# A nanobody against a DUF4376 domain-containing protein

A helix-borne phenylalanine, with a tyrosine beside it, marks the site on our target, a DUF4376 domain-containing protein. Nearby, a short strand leads into a lysine-glycine loop. Every structure and outcome here is computed, and nothing has been measured.

Target: MKYFIDKNDNNQIYAYEDEVSDEQIKTGLTPISEEEFNSLINPPKSEEELLNEAKELKINEINTKKENILNGGFSFKGKIYQSSNEDQLRINGAVTNALVNPNLIPYIDWIALDNSTTRFSVDEFKLFASSMAYFVQETIFKASALKEKARNAQSKEELDLIVWESEK

Starting nanobody: QLQLVESGGGLVQPGGSLRLSCEASGFPFIIYILGWYRQAPGKQRELVAFIEGLDWAKYADSVKGRFTISRDNAKNTVYLQMNSLRPEDTAIYYCAARPPFVGFTDNYWGKGTPVTVSS

This is the structural model for those sequences.
Amino acid sequence: MKYFIDKNDNNQIYAYEDEVSDEQIKTGLTPISEEEFNSLINPPKSEEELLNEAKELKINEINTKKENILNGGFSFKGKIYQSSNEDQLRINGAVTNALVNPNLIPYIDWIALDNSTTRFSVDEFKLFASSMAYFVQETIFKASALKEKARNAQSKEELDLIVWESEK
Amino acid sequence: QLQLVESGGGLVQPGGSLRLSCEASGFPFIIYILGWYRQAPGKQRELVAFIEGLDWAKYADSVKGRFTISRDNAKNTVYLQMNSLRPEDTAIYYCAARPPFVGFTDNYWGKGTPVTVSS
């Protein structure tokens, strides 16, 4: 491959196969090395660009951990229950139905992650639902605080100190 | 700030009893999973007992029938009543709290209270 730059046309770069004769090459081009050609198509990143990429990677890591926690199941009285957004909506709907129809809803049956059925009293189900809602919000706020630390970091060393499990 | 402060450890003879207390602050006490762990010299920290919700408790096999976990929500305190103590119960006992999400693998820990069972 033969590589060229046209300094008279916005530094447009050209690549020709070695078999192409000089008469077939566009006139007015400046020859460049393969190394120079590769640097032009894939330039080195600045320290600021590298820091911003590291910030984006850290923020994505925090969001992934948050989503894994929220979707990973919720423990209550020796069983694990599904805890996705859809599950939270169904739980809220069941609580609402029990509150609207208190004389018609003496208990709430719910399927655990292991496919067993739990018969909740209404009071137990309210505690179950309110506990999940509280910890969903706590998880969201923790992720938000960690992401704010990441956005404000001034070095990769500061980013590396931001971890989900560093509680104090 | 979430804080856990243990008390009630000490030296006791085999067959004796101790009651550990853990006072909690900085979080809604009733909705966390609360528990006791222990770590003997040269061993990994192990679960002793935990309590979920108002009154649901689970125990390690080695302490069933001898230890009882309980809570006093008015005092934000979790207890471990240890009866019929054996030399193998010698350890540092830690109070622990965690959110009830399965993916949340870290406990918040107290400083620990040492328990020694020897003649």

Numbering is sequential along each chain, without an antibody scheme. In the starting model, the binder's CDR1 lies on the helix at target Y134 and F135, CDR2 meets target K77 and G78, and CDR3 covers target F74, S75 and F135. Each step edits the working design, the best-ranked variant so far. Edits always name binder residues.

## Step 1: E52D/W56R/P100N

In CDR2, E52 hydrogen-bonds to target S75 and the backbone of K77 and G78, and W56 rests on that loop. In CDR3, P100 lies against target F74, S75 and F135, with a backbone hydrogen bond to S75.

The prediction is that E52D/W56R/P100N makes the nanobody bind worse, so the edits are dropped. No reliable pose emerges. Aspartate may be too short for glutamate's bonds, but any of the edits could be responsible.

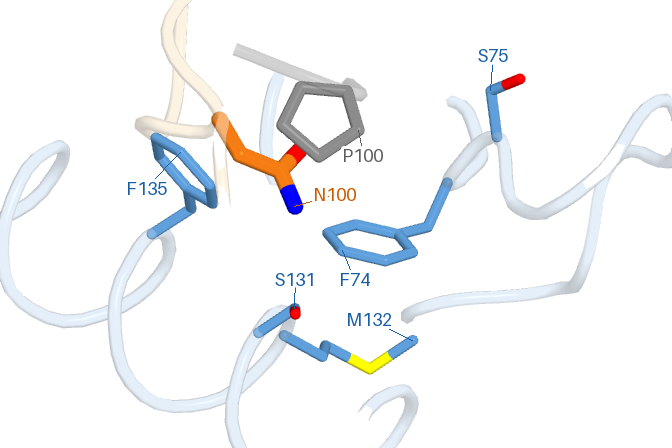
P100N laid onto the earlier pose, with the old side chain gray, the new one orange, and target F74, S75, S131, M132 and F135 blue. Dashes in these pictures mark polar contacts in a single prediction; the text goes by what most predictions agree on, which may be fewer bonds.

## Step 2: Y32Q/P100A/V102L

Binder Y32, in CDR1, touches target F135, as does binder P100. In CDR3, V102 contacts target G73 and I80 and pairs its backbone with G73.

The binder is altered by Y32Q/P100A/V102L, and its predicted grip loosens. The working design stays. The variant cannot be placed with confidence, though losing the rings against target F135 is a possible cause.

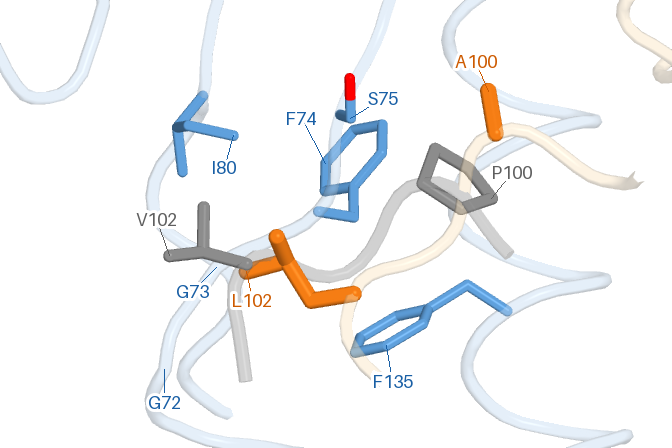
V102L and P100A near target G73, F74, S75, I80 and F135.

## Step 3: Y32L/V102S

Consider Y32L/V102S, which replaces the tyrosine on target F135 and the valine on target G73 and I80. It tends to leave predicted binding alone and is not adopted.

The new contacts are uncertain. Neither old side chain seems essential, which casts suspicion on P100A in step 2.

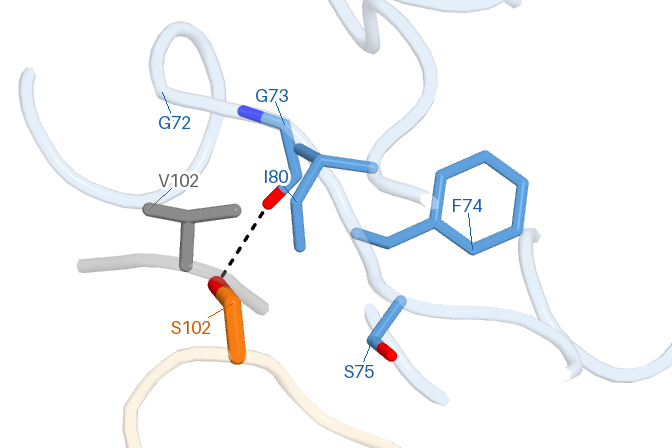
V102S near target G72, G73, F74, S75 and I80.

## Step 4: P99V/F101E/G103D

Within CDR3, P99 touches target F135, and F101 sits among target I69, L70, F74, F135 and V136. Binder G103 grazes target K65 and I69.

P99V/F101E/G103D makes the nanobody bind worse in the model and is discarded. There is no dependable pose. A carboxylate would plausibly be costly to bury in so oily a patch, but F101E is not tested alone.

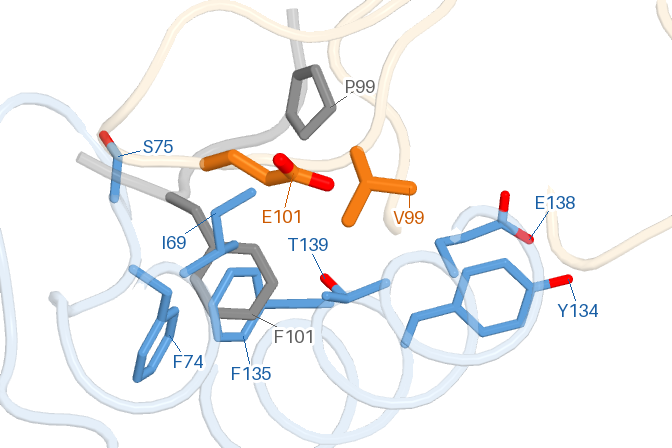
F101E and P99V near target I69, F74, Y134 and F135.

## Step 5: I31M/W56N

I31M/W56N alters a CDR1 isoleucine lying on target S131, Y134 and F135, and the tryptophan covering target K77 and G78. The computed grip weakens, and both edits are left behind.

With no settled structure, we can only suggest reasons: methionine is more flexible than isoleucine, and asparagine offers much less surface than tryptophan.

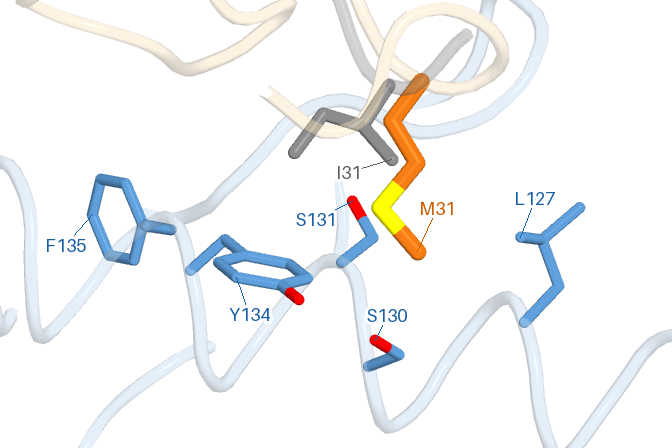
I31M beside target L127, S130, S131, Y134 and F135.

## Step 6: Y32H/E52P

Now take Y32H/E52P, which changes the ring on target F135 and the glutamate bonded to target S75, K77 and G78. It tends to worsen predicted binding, so the working design stands.

The pose is unresolved. Proline cannot supply glutamate's side-chain hydrogen bonds and may distort CDR2, making it the likelier cause, though unproven.

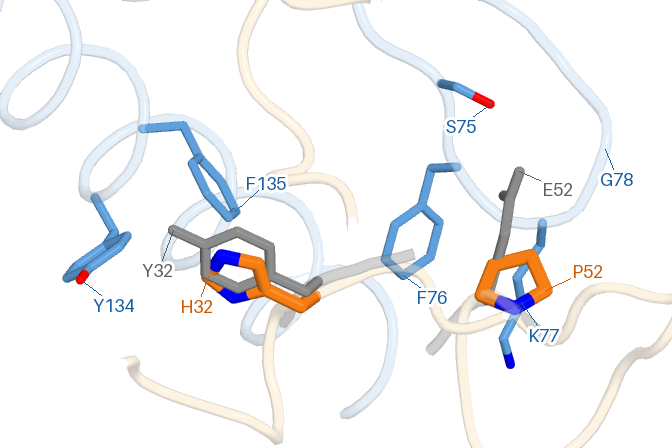
E52P and Y32H laid onto the earlier pose, near target S75, F76, K77, G78, Y134 and F135.

## Step 7: I31F/W56D

Binder I31 leans on the target helix, and binder W56 on the target loop. I31F/W56D is expected to make the nanobody bind worse and is set aside.

No trustworthy contacts are available. Phenylalanine might crowd the helix, and any attraction between aspartate and target K77 is apparently too little to rescue the pair.

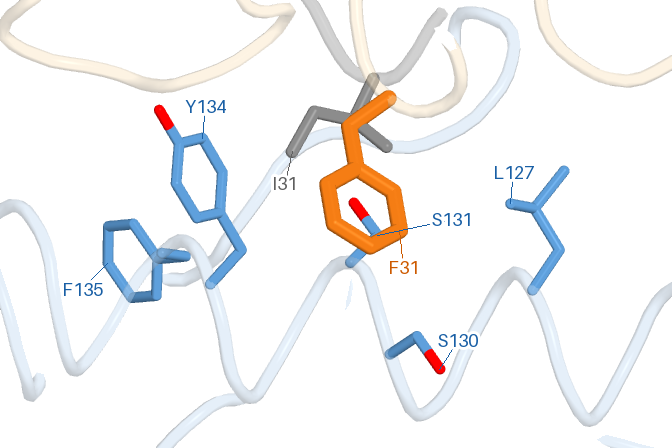
I31F beside target L127, S130, S131, Y134 and F135.

## Step 8: I33L/W56Y/V102K

In CDR1, I33 only brushes target S75. Binder W56 covers target K77 and G78, and binder V102 meets target G73 and I80. Altered by I33L/W56Y/V102K, the binder keeps about the same predicted grip, and the working design is unchanged.

Binder Y56 still covers the loop, suggesting that another aromatic ring can serve there. Binder L33 has no stable contact, and K102 skims target I69 and E165. The pose shifts: CDR1 trades target F135 for L127 and S130, and binder E52 loses its bond to target S75.

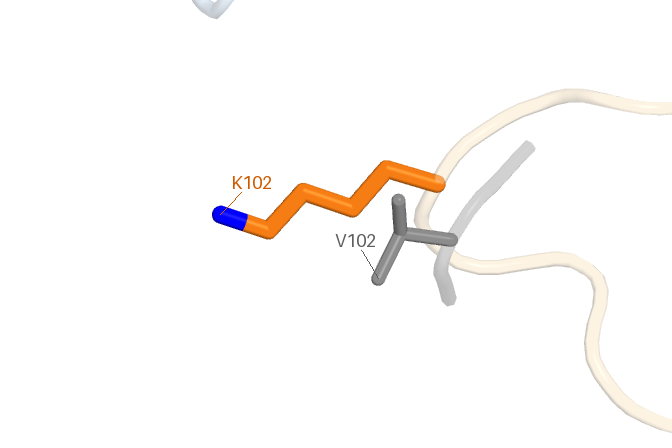
V102K, with the old binder laid onto the new pose and no target residue near enough to draw.

## Step 9: I31T/I33L

Consider I31T/I33L, which edits the isoleucine on target S131, Y134 and F135 and the one near target S75. Modelled binding tends to suffer, and the pair is rejected.

The variant has no convincing placement. Since I33L appears in the neutral step 8, the smaller, more polar threonine is the stronger suspect.

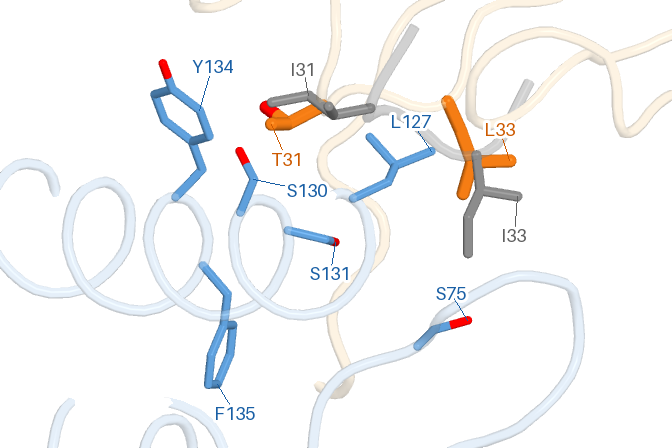
I31T and I33L near target S75, S131, Y134 and F135.

## Step 10: W56S

W56S changes only the tryptophan over target K77 and G78. It makes the nanobody bind worse by prediction, so tryptophan stays.

Although the pose is uncertain, the effect belongs to this position. A broad ring probably suits the lysine's hydrocarbon stem and the glycine's exposed backbone. That fits the tolerated tyrosine and the poorer variants carrying arginine, asparagine or aspartate.

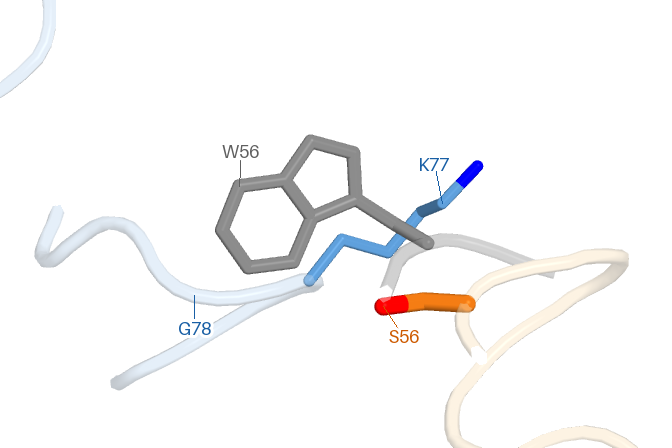
W56S beside target K77 and G78.

## Step 11: P100L

The binder is altered by P100L, at the proline lying against target F74, S75 and F135. Its modelled grip loosens, and proline is retained.

Leucine's contacts cannot be assigned. Variants with asparagine and alanine also lose ground, so proline's compact ring and restricted backbone may matter more than hydrophobicity alone.

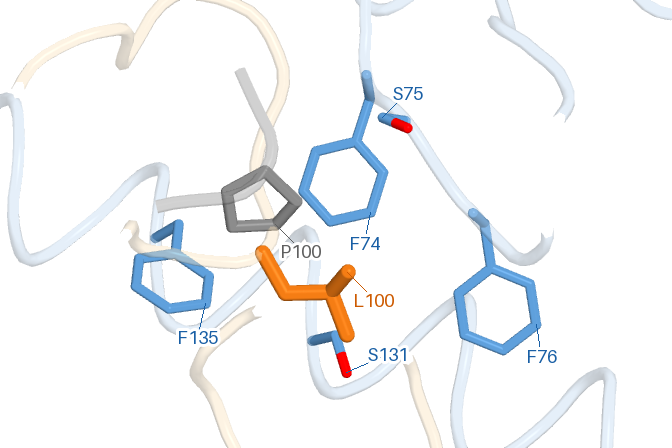
P100L laid onto the earlier pose, near target F74, S75, F76, S131 and F135.

## Step 12: F101G/D106S

Binder F101 occupies the hydrophobic patch around target I69, F74 and F135, while D106, also in CDR3, touches target E165. Consider F101G/D106S, which tends to improve predicted binding and gives us a new working design.

Binder G101 lightly meets target F74, S75 and F135, and S106 has no lasting partner. The pose shifts. Binder I30 and I31 reach target L127, and binder Y32 hydrogen-bonds to target Y134. Binder I31 and Y32 leave target F135, and E52 loses its bond to target S75.

Removing the ring may let the nanobody settle differently, and removing an acid beside target E165 may ease repulsion. This step cannot separate the two.

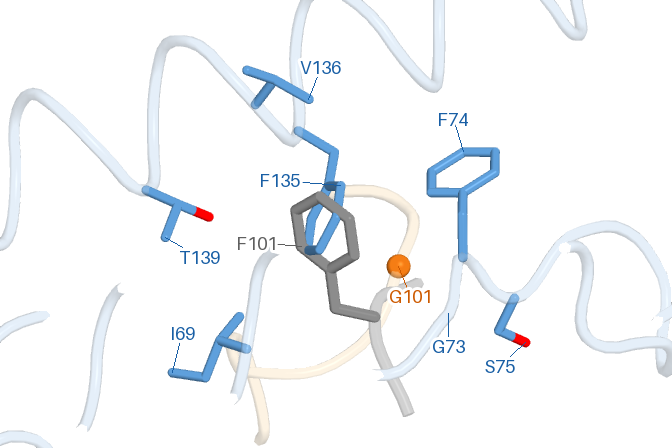
F101G among target I69, F74, S75, F135 and V136.

## Step 13: V102R

In the shifted pose, binder V102 rests on target F135. V102R is predicted to make the nanobody bind better and is carried forward.

The arginine lies along target G72, G73 and I80 and hydrogen-bonds to the G72 backbone, so its reach and polar tip probably help. Binder G101 gains a backbone bond with target S75, and binder I31 meets target S130. Contacts from binder P100 to target F74 and from binder F104 to target E138 lapse.

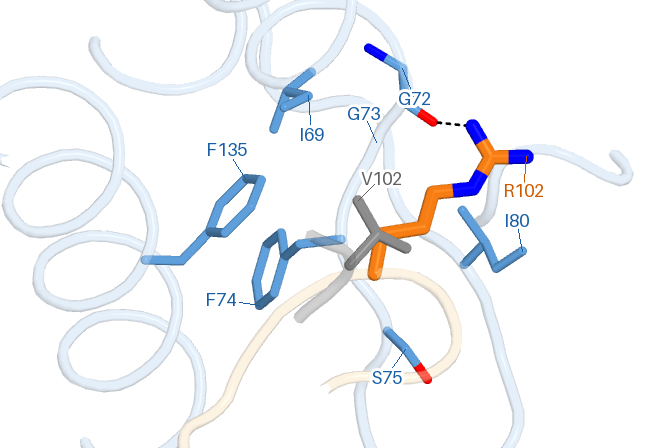
V102R near target G72, G73, S75, I80 and F135.

## Step 14: R102H/G103A

Binder R102 holds target G72, G73 and I80, while its neighbor G103 has no regular partner. With R102H/G103A, the computed grip tightens, and both edits join the working design.

Binder H102 rests on target F135, and A103 just reaches target S75. These contacts do not explain the gain, since the bond to target G72 is gone. Alanine may stiffen a glycine-rich loop, but its share is unknown.

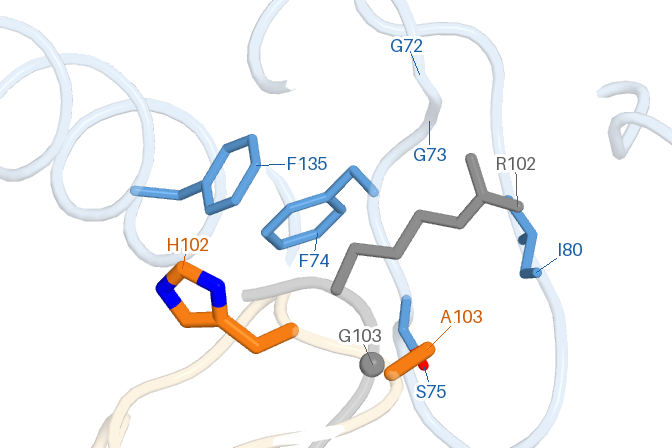
R102H and G103A near target G72, G73, S75, I80 and F135.

## Step 15: Y32F/T105D

Binder Y32 lies against target Y134 and hydrogen-bonds to it, whereas T105 in CDR3 makes no consistent contact. Take Y32F/T105D, which tends to leave computed binding as it is and is not kept.

Binder F32 still touches target Y134, and D105 stays unengaged. The lost hydrogen bond seems to be worth little, perhaps because water can replace it.

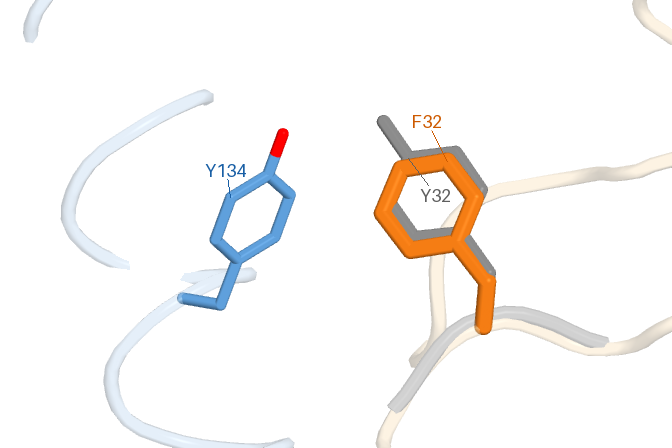
Y32F beside target Y134.

## Step 16: Y32F/H102R/S106D

Binder Y32 bonds to target Y134, H102 leans on target F135, and S106 grazes target K168. Y32F/H102R/S106D makes the nanobody bind better in the model, and this variant becomes the working design.

Binder F32 stays on target Y134. Binder R102 now only skirts target F135, E138, T139 and K168, D106 lightly meets target K168, and G101 loses its backbone bond to target S75. The contacts offer no clear explanation. Loose attraction of the arginine to target E138 and the aspartate to target K168 is possible, but no single edit can take the credit.

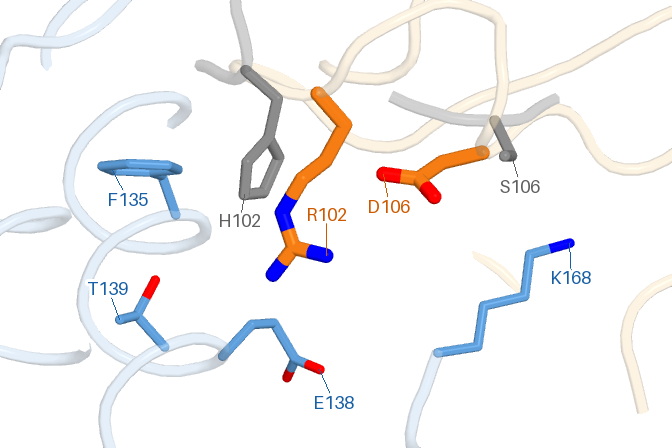
H102R and S106D near target F135, E138, T139 and K168.

## Step 17: G53N

In CDR2, G53 makes a glancing contact with target L127. The binder is altered by G53N, and its predicted grip loosens drastically. Glycine stays.

No credible pose results. There may be no room for a side chain, or the loop may need a backbone shape that favors glycine.

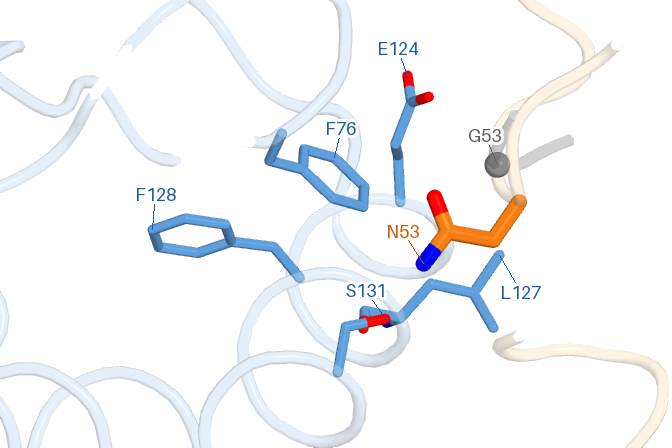
G53N laid onto the earlier pose, near target F76, E124, L127, F128 and S131.

## The final design: Y32F/F101G/V102R/G103A

The best design is that of step 16, with binder position 106 back at aspartate. It ranks far above the start, and its predicted interface is moderately confident.

Final nanobody: QLQLVESGGGLVQPGGSLRLSCEASGFPFIIFILGWYRQAPGKQRELVAFIEGLDWAKYADSVKGRFTISRDNAKNTVYLQMNSLRPEDTAIYYCAARPPGRAFTDNYWGKGTPVTVSS

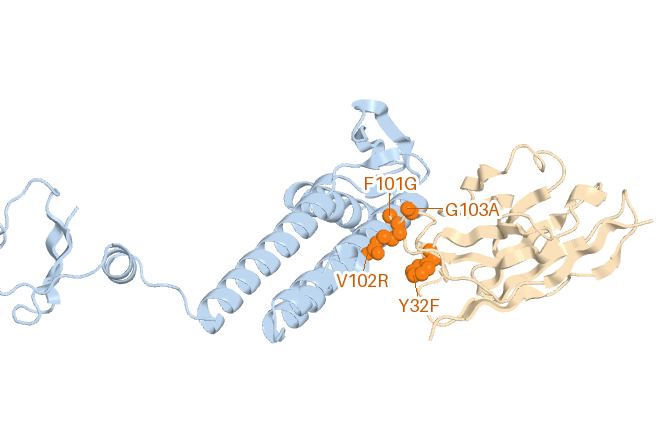
The whole final complex, with the target pale blue, the binder pale orange and side chains that differ from the start as orange spheres.

## What this target wants

Along the helix, the predictions favor nonpolar surfaces. Binder P28, I31, F32 and P100 gather around target Y134, and binder L54 covers target L127. Proline appears preferred at binder position 100 and, less certainly, isoleucine at 31, while position 32 needs no hydroxyl.

At the target loop, they favor binder E52, bonded to the K77 backbone, and an aromatic ring at binder position 56. In CDR3 they favor small residues at 101 and 103, although both arrive alongside other edits. Position 102 accepts several side chains, with arginine outranking valine.

Above all, the predictions argue against replacing binder G53 with asparagine. They also disfavor giving up the proline at 100 or the ring at 56 and, more tentatively, placing acids at 101 and 103 near the target's hydrophobic patch.